The binder, a helical miniprotein of 71 residues, covered a surface of strands and adjoining loops on a DUF1573 domain-containing protein from Segatella buccae. No laboratory data were used: all structures and binding outcomes were computed predictions.

Target sequence: MIKDENWEWKFIFKEKKKILLHQYKDTITTFFDYYNYTDKVQLIDTIKTSCGCTKVRYPHKPIRVGEKGKIFISIDVTNDSGYFGKTIAVYFHEQKPIMLRVLGKKEYRETRIDN

Starting binder: GEETEAATIMFFIIQAALKNGLKRKAYDYENFLFNASPKELEKILRKNGLSEKQVKLIRKFVKKEKEFLEQ

Folding the sequences together gives this model.
Amino acid sequence: MIKDENWEWKFIFKEKKKILLHQYKDTITTFFDYYNYTDKVQLIDTIKTSCGCTKVRYPHKPIRVGEKGKIFISIDVTNDSGYFGKTIAVYFHEQKPIMLRVLGKKEYRETRIDN
Amino acid sequence: GEETEAATIMFFIIQAALKNGLKRKAYDYENFLFNASPKELEKILRKNGLSEKQVKLIRKFVKKEKEFLEQ
């Protein structure tokens, strides 16, 4: 007998992809909203990023059933040109990671006057 | 779905490259892959042992993401 291995837990990110056009700054900040829609406490073991330019802030305590919150993202895009895509892998305890993406386009100000 | 699979595969390729001493830095290599020509991207993916199905999946994923940005 084959058990259903596709038992879905519903820890919800409101969005898994942010699209941030017209970025003139060298540091981008954003966030991903989450909701623990499961019947269990959830724990984020770690968050891994695809580059050291991405810093994350997230709860290190267990997330209670029904709890909402945010994962805050700060990305240094000083060395990016044109299009960029950054990946944030959220590792919940004993689970496959959930992938979040931040996409954008680096824009340059051409009229800036430096002293 | 397919987007999650593609993003996961790309993430692990980047992590493996960092562990195996590729000269490109972490935040340079992801940007390099995202902006690579289709030909360069395919070459890298095949070098990492991906199937033709996986190569097509990732090419479609990257192309679709860039299309969102070209507005």

Binder helix 1 lay against the target's Lys48 to Ser50 and Met99, helix 2 ran along Tyr83 to Thr87, and helix 4 met Tyr83, Arg101 and Leu103. Each candidate carried replacements in the binder and was compared with the working design, the best found up to that point.

## Candidate 1

F34L was predicted to be neutral for binding. In helix 2, leucine kept the phenylalanine's contacts with target Tyr83 and Phe84 but lost Gly85, while binder Asn31 gained hydrogen bonds. An aromatic ring seemed unnecessary here. The working design stayed unchanged.

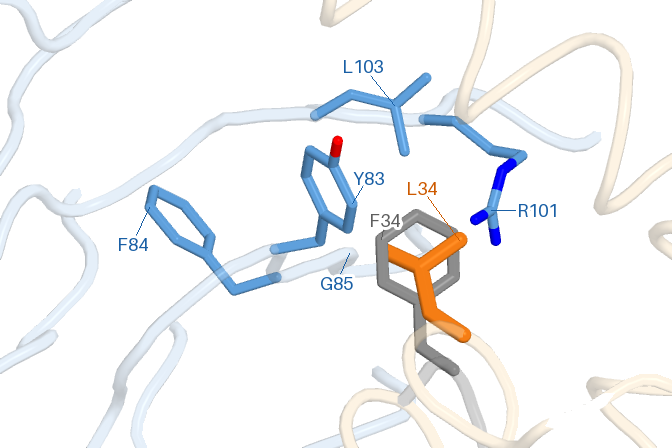
F34L beside target Tyr83, Phe84 and Gly85, with the old side chain gray, the new one orange and target residues blue. Dashes in these pictures mark polar contacts in a single prediction; a bond that most other predictions lack is treated as absent in the text.

## Candidate 2

The E65H variant was computed to be detrimental. Histidine still touched target Leu103 from helix 4, but the glutamate's salt bridge to target Arg101 was gone. The missing negative charge probably explained the loss, and Glu65 was retained.

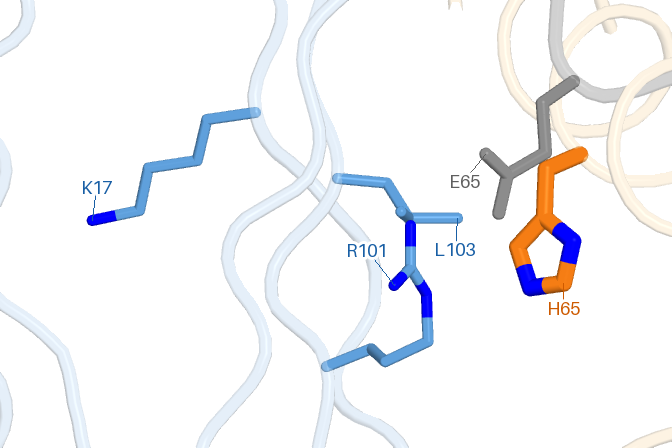
E65H with target Arg101 and Leu103.

## Candidate 3

The predicted outcome of F11D for engagement of the target was a loss. Phe11 in helix 1 had nestled among target Lys48, Thr49, Ser50, Thr87, Ala89 and Met99. With aspartate, the binder could not be placed reliably. A small, charged group was presumably a poor substitute for the ring's broad nonpolar surface, and Phe11 stayed.

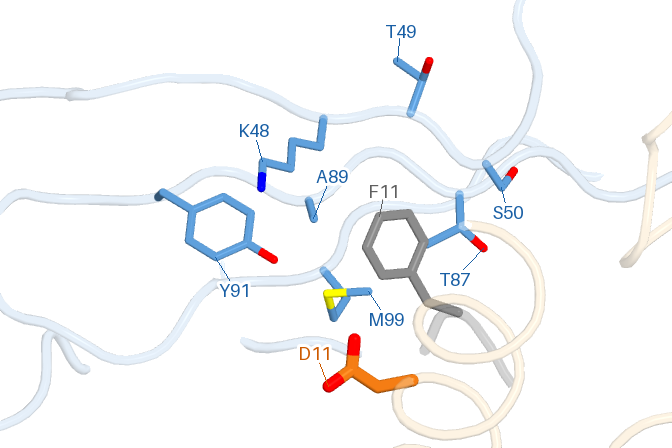
F11D among target Lys48, Thr49, Ser50, Thr87, Ala89 and Met99.

## Candidate 4

With Q15L, N31Y, F68M and L69Y, modelled recognition was far poorer than in the working design. Gln15 had hydrogen-bonded to the backbone of target Thr49, which a leucine side chain cannot do, and Leu69 had rested against target Tyr83, Leu103 and Gly104. Binder Asn31 and Phe68 had made little contact. The discarded candidate's position was too uncertain to trace the loss to one replacement.

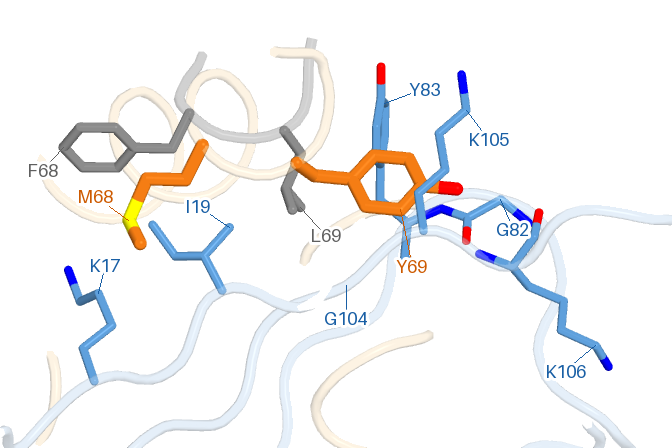
L69Y and F68M laid onto the earlier design's pose, near target Tyr83, Gly104 and Lys105.

## Candidate 5

E30T was predicted to destabilize binding. From helix 2, Glu30 had hydrogen-bonded to target Ser50 and Thr87 and formed a salt bridge with Arg101. Threonine only grazed target Ser50, Gly85 and Lys86, apparently lacking the necessary reach and charge. Glu30 was kept.

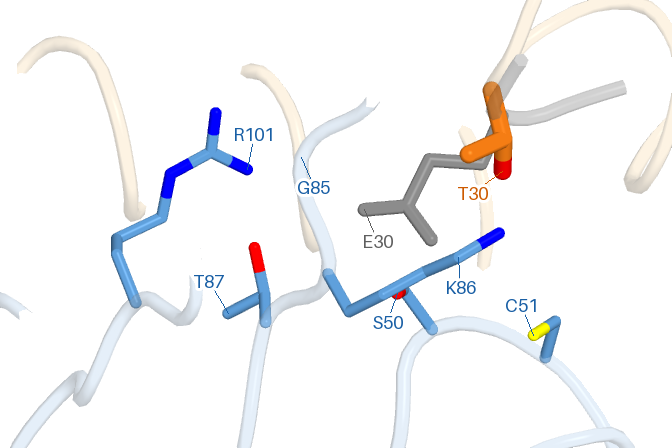
E30T with target Ser50, Lys86, Thr87 and Arg101.

## Candidate 6

The combination of I14Y, F68L, L69F and E70L was computed to be strongly detrimental. Ile14 had touched target Ser50, Leu69 and Glu70 had met target Tyr83, and Phe68 had no lasting partner. No dependable binding arrangement emerged. Larger rings at 14 or 69 might have crowded the interface, but this was not isolated. None was kept.

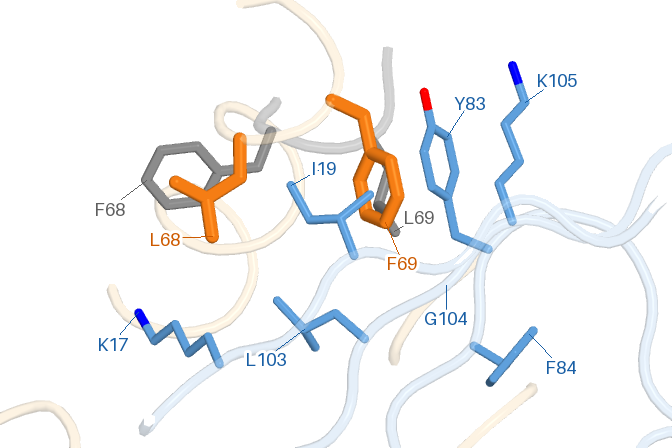
L69F and F68L near target Tyr83, Leu103 and Gly104.

## Candidate 7

The predicted outcome of A26F, N35F, E65F and L69F was a large loss. Phenylalanines could supply neither Asn35's hydrogen bond to the backbone of target Tyr83 nor Glu65's salt bridge to target Arg101. They also added bulk at Ala26, near target Ser50, and at Leu69. With the binder's placement unresolved, these remained possible causes, and the set was dropped.

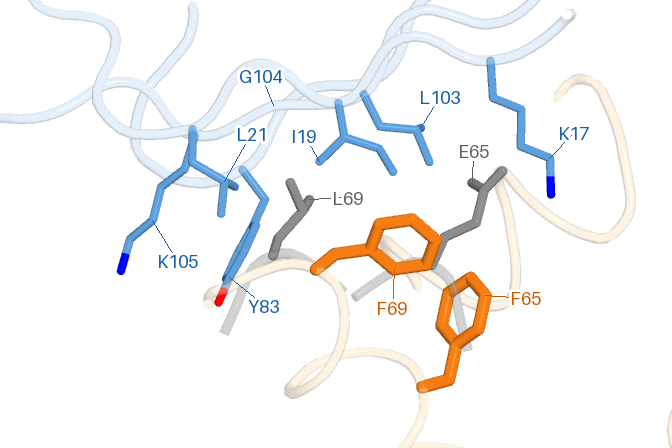
L69F and E65F near target Tyr83, Leu103 and Lys105.

## Candidate 8

In the variant carrying L18R and E70D, predicted recognition improved over the working design. Leu18 in helix 1 had no regular partner, whereas arginine reached the backbone of target Thr49 and Ser50 with hydrogen bonds and touched Cys51. In helix 4, Asp70 kept the glutamate's contact with target Tyr83, adding a hydrogen bond to it and a salt bridge to Lys105. Either set of polar contacts could have helped. Both replacements entered the working design.

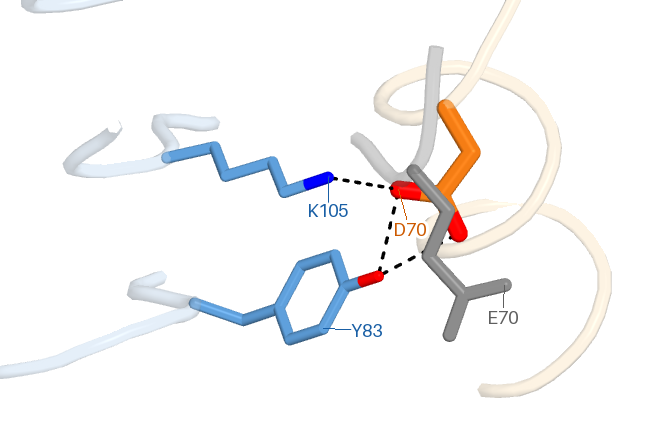
E70D with target Tyr83 and Lys105.

## Candidate 9

F12H with N35D was predicted to be destabilizing for binding. Position 12 only brushed target Tyr91 before and after. Asp35 lost the asparagine's hydrogen bond to the backbone of target Tyr83, perhaps because a carboxylate cannot donate one as an amide does. That was the clearer change, although it was not tested alone. Neither was retained.

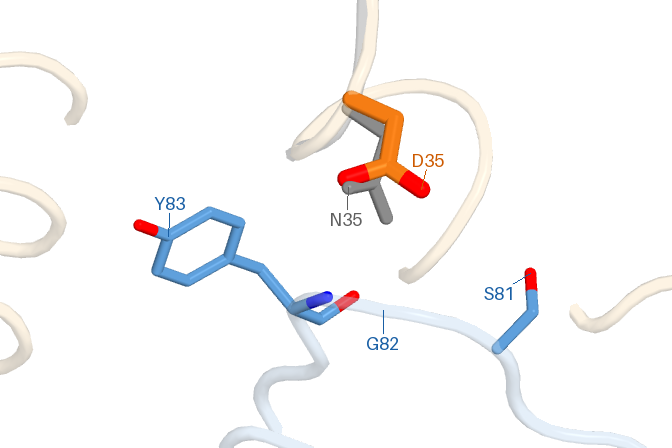
N35D beside target Ser81, Gly82 and Tyr83.

## Candidate 10

The variant with A16R, D28Y, F34L and L69V was computed to be beneficial. Position 16 stayed clear of the target. Tyr28 gave up the aspartate's contact with target Cys51 and salt bridge to Lys86, but removed a negative charge near target Asp80. Binder Glu30 now paired with Lys86, while losing its hydrogen bonds to Thr87.

Leu34 again touched target Tyr83 and Phe84. Val69 kept target Tyr83, Leu103 and Gly104, exchanging Lys18 for Lys105. Relief of repulsion or a better fit at 69 might have contributed, but neither was isolated. All four were carried forward.

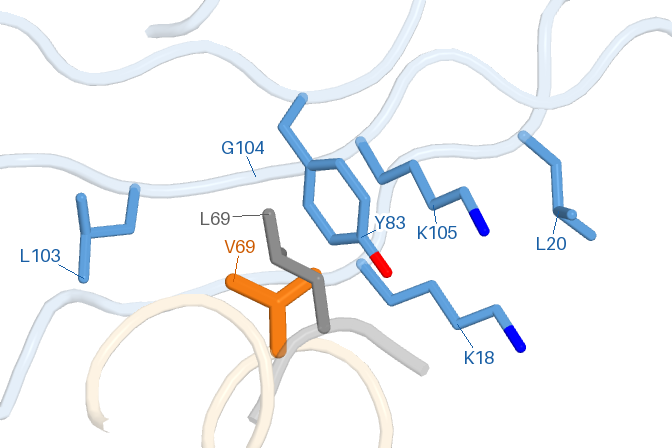
L69V among target Tyr83, Leu103, Gly104 and Lys105.

## Candidate 11

The predicted outcome of E65K for engagement was a large loss. Lysine kept target Leu103 but broke the salt bridge to Arg101, and binder Glu30 lost its pairing with target Lys86. Placing a positive charge near the arginine plausibly cost more than the earlier histidine had. Glu65 remained.

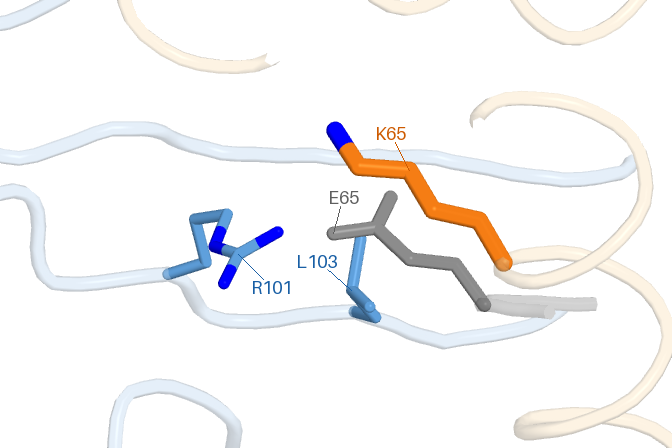
E65K with target Arg101 and Leu103.

## Candidate 12

With T4Q, modelled recognition was better than in the working design. Thr4, early in helix 1, had made no sustained contact. The longer glutamine lay against target Trp9 and Met99 and hydrogen-bonded to the Met99 backbone. This extension of the interface apparently outweighed losses elsewhere, including binder Tyr27's hydrogen bond to target Asp80. Gln4 joined the working design.

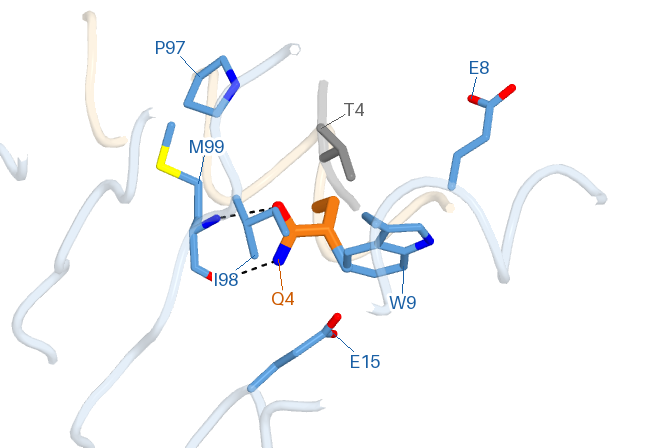
T4Q with target Trp9 and Met99.

## Candidate 13

Together, Q4R, I14L, E30D and L34F were predicted to destabilize binding. Arg4 traded target Trp9 and Met99 for a backbone hydrogen bond to Pro97. The shorter Asp30 kept the salt bridge to target Lys86 but lost Ser50. Position 14 remained peripheral, and Phe34 regained target Gly85. The losses at 4 and 30 were plausible causes, and the candidate was set aside.

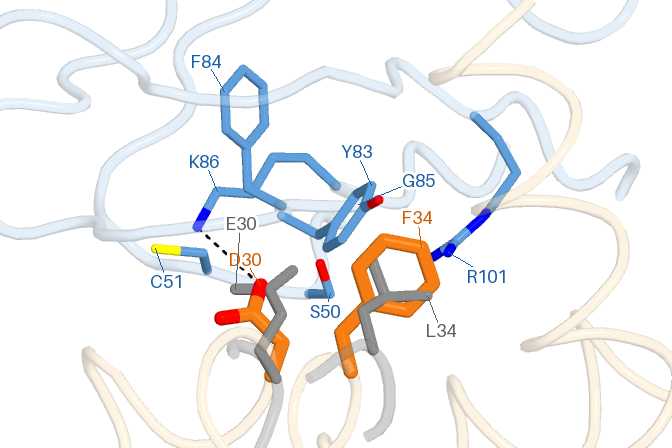
L34F and E30D with target Ser50, Tyr83, Phe84, Gly85 and Lys86.

## Candidate 14

The variant with F11Y, Q15Y, L34M and K66E was computed to be strongly detrimental. Tyr11 added a hydroxyl to the ring seated by target Ala89 and Met99, and Tyr15 added bulk near target Thr49. Leu34 and Lys66 had both contacted target Tyr83. No trustworthy model of the complex resulted, leaving the cause open. All were rejected.

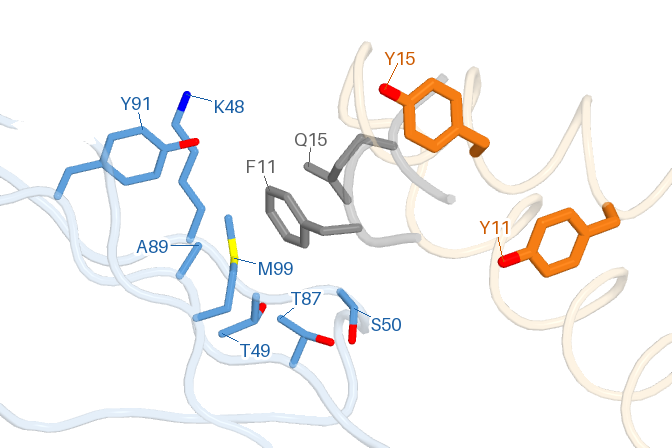
F11Y and Q15Y laid onto the earlier design's pose, near target Thr49, Ser50, Ala89 and Met99.

## Candidate 15

The expected outcome of A7V with I14L was a loss of engagement. Val7 kept the alanine's contact with target Met99 and added Arg101, while Leu14, like isoleucine, only skimmed target Ser50. Further contacts appeared elsewhere, so the contacts did not explain the decline. Neither replacement was kept.

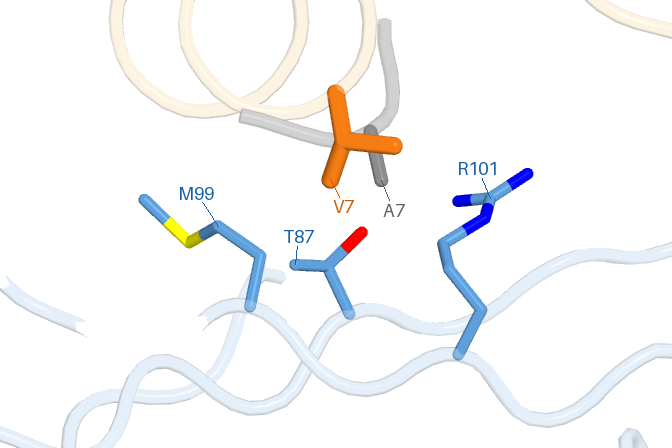
A7V with target Thr87, Met99 and Arg101.

## Candidate 16

In the Q71N variant, predicted recognition was about equal to that of the working design. Neither amide at the binder's C-terminus engaged the target persistently, which fitted the outcome. Gln71 stayed.

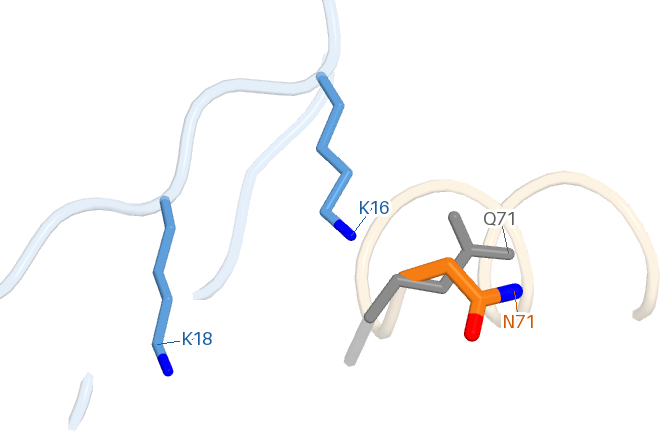
Q71N with target Lys16 and Lys18.

## Candidate 17

N35L with E65V was predicted to be destabilizing for binding. Leu35 still touched target Tyr83 but lost the backbone hydrogen bond. Val65 kept target Leu103 and lost Arg101. Binder Glu3 picked up a salt bridge to that arginine, apparently without making up for the missing polar contacts. The pair was discarded.

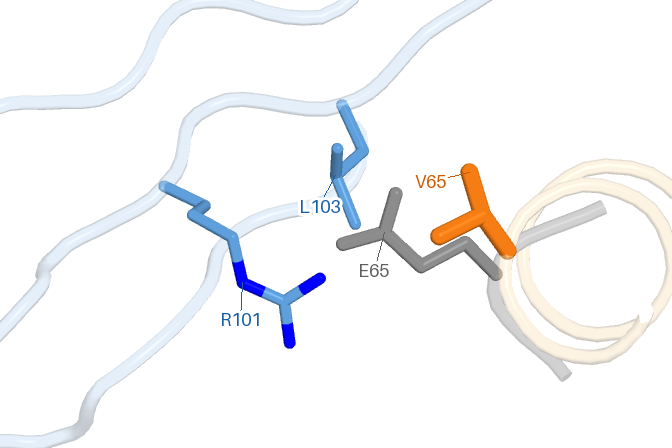
E65V with target Arg101 and Leu103.

## Candidate 18

The variant with F12L and V69A was computed to be detrimental. Leu12 lost a marginal contact with target Tyr91. Ala69 retained target Tyr83 but no longer reached Leu103, Gly104 or Lys105, suggesting that it was too small, though it was not tested alone. Neither was adopted.

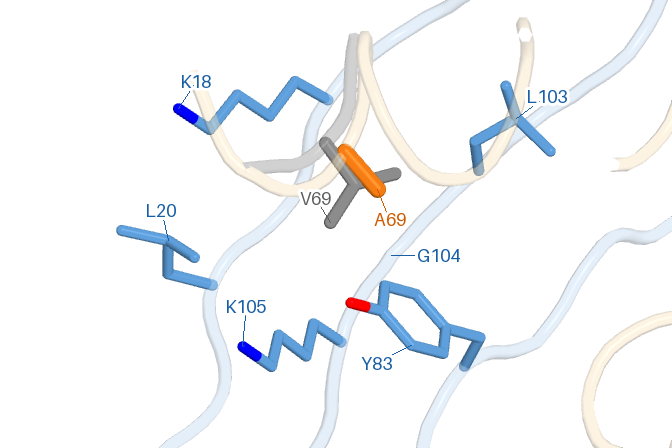
V69A among target Tyr83, Leu103, Gly104 and Lys105.

## The resulting design

The best design was candidate 12, carrying T4Q, A16R, L18R, D28Y, F34L, L69V and E70D. Its predicted binding was far better than the starting binder's, and its interface was modelled with confidence.

Final binder: GEEQEAATIMFFIIQRARKNGLKRKAYYYENFLLNASPKELEKILRKNGLSEKQVKLIRKFVKKEKEFVDQ

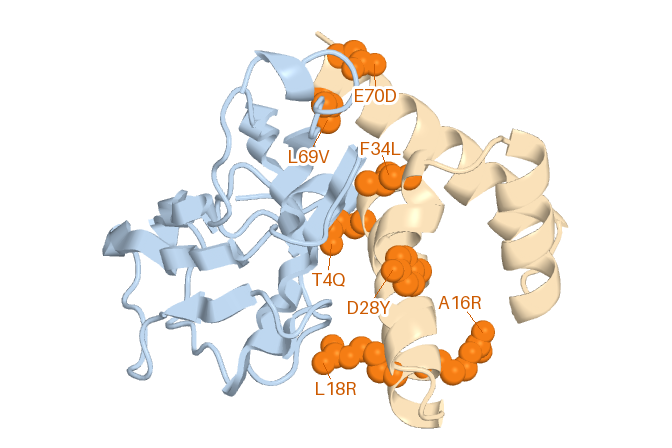
The whole final complex, with the target pale blue, the binder pale orange and side chains differing from the start as orange spheres.

## What the predictions favored

Along helix 1, the predictions favored phenylalanine at 11, over target Ala89 and Met99, and glutamine at 4, reaching target Trp9 and the Met99 backbone. In helix 2, they favored a long acidic side chain at 30, by target Ser50 and Lys86, and asparagine at 35 for the Tyr83 backbone. Leucine and phenylalanine served about equally at 34. In helix 4, they favored glutamate at 65, opposite target Arg101, and a medium-sized aliphatic residue at 69, between target Tyr83 and Leu103. Binder Arg18 and Asp70 were favored as a pair, supplying polar contacts to the target's Thr49–Ser50 backbone and to Tyr83 and Lys105, respectively.

The clearest things to avoid were aspartate at 11, threonine at 30 and loss of the negative charge at 65, especially its reversal. Aromatic rings or alanine at 69, and substitutes for Asn35, also accompanied poorer predicted binding, but only alongside other replacements.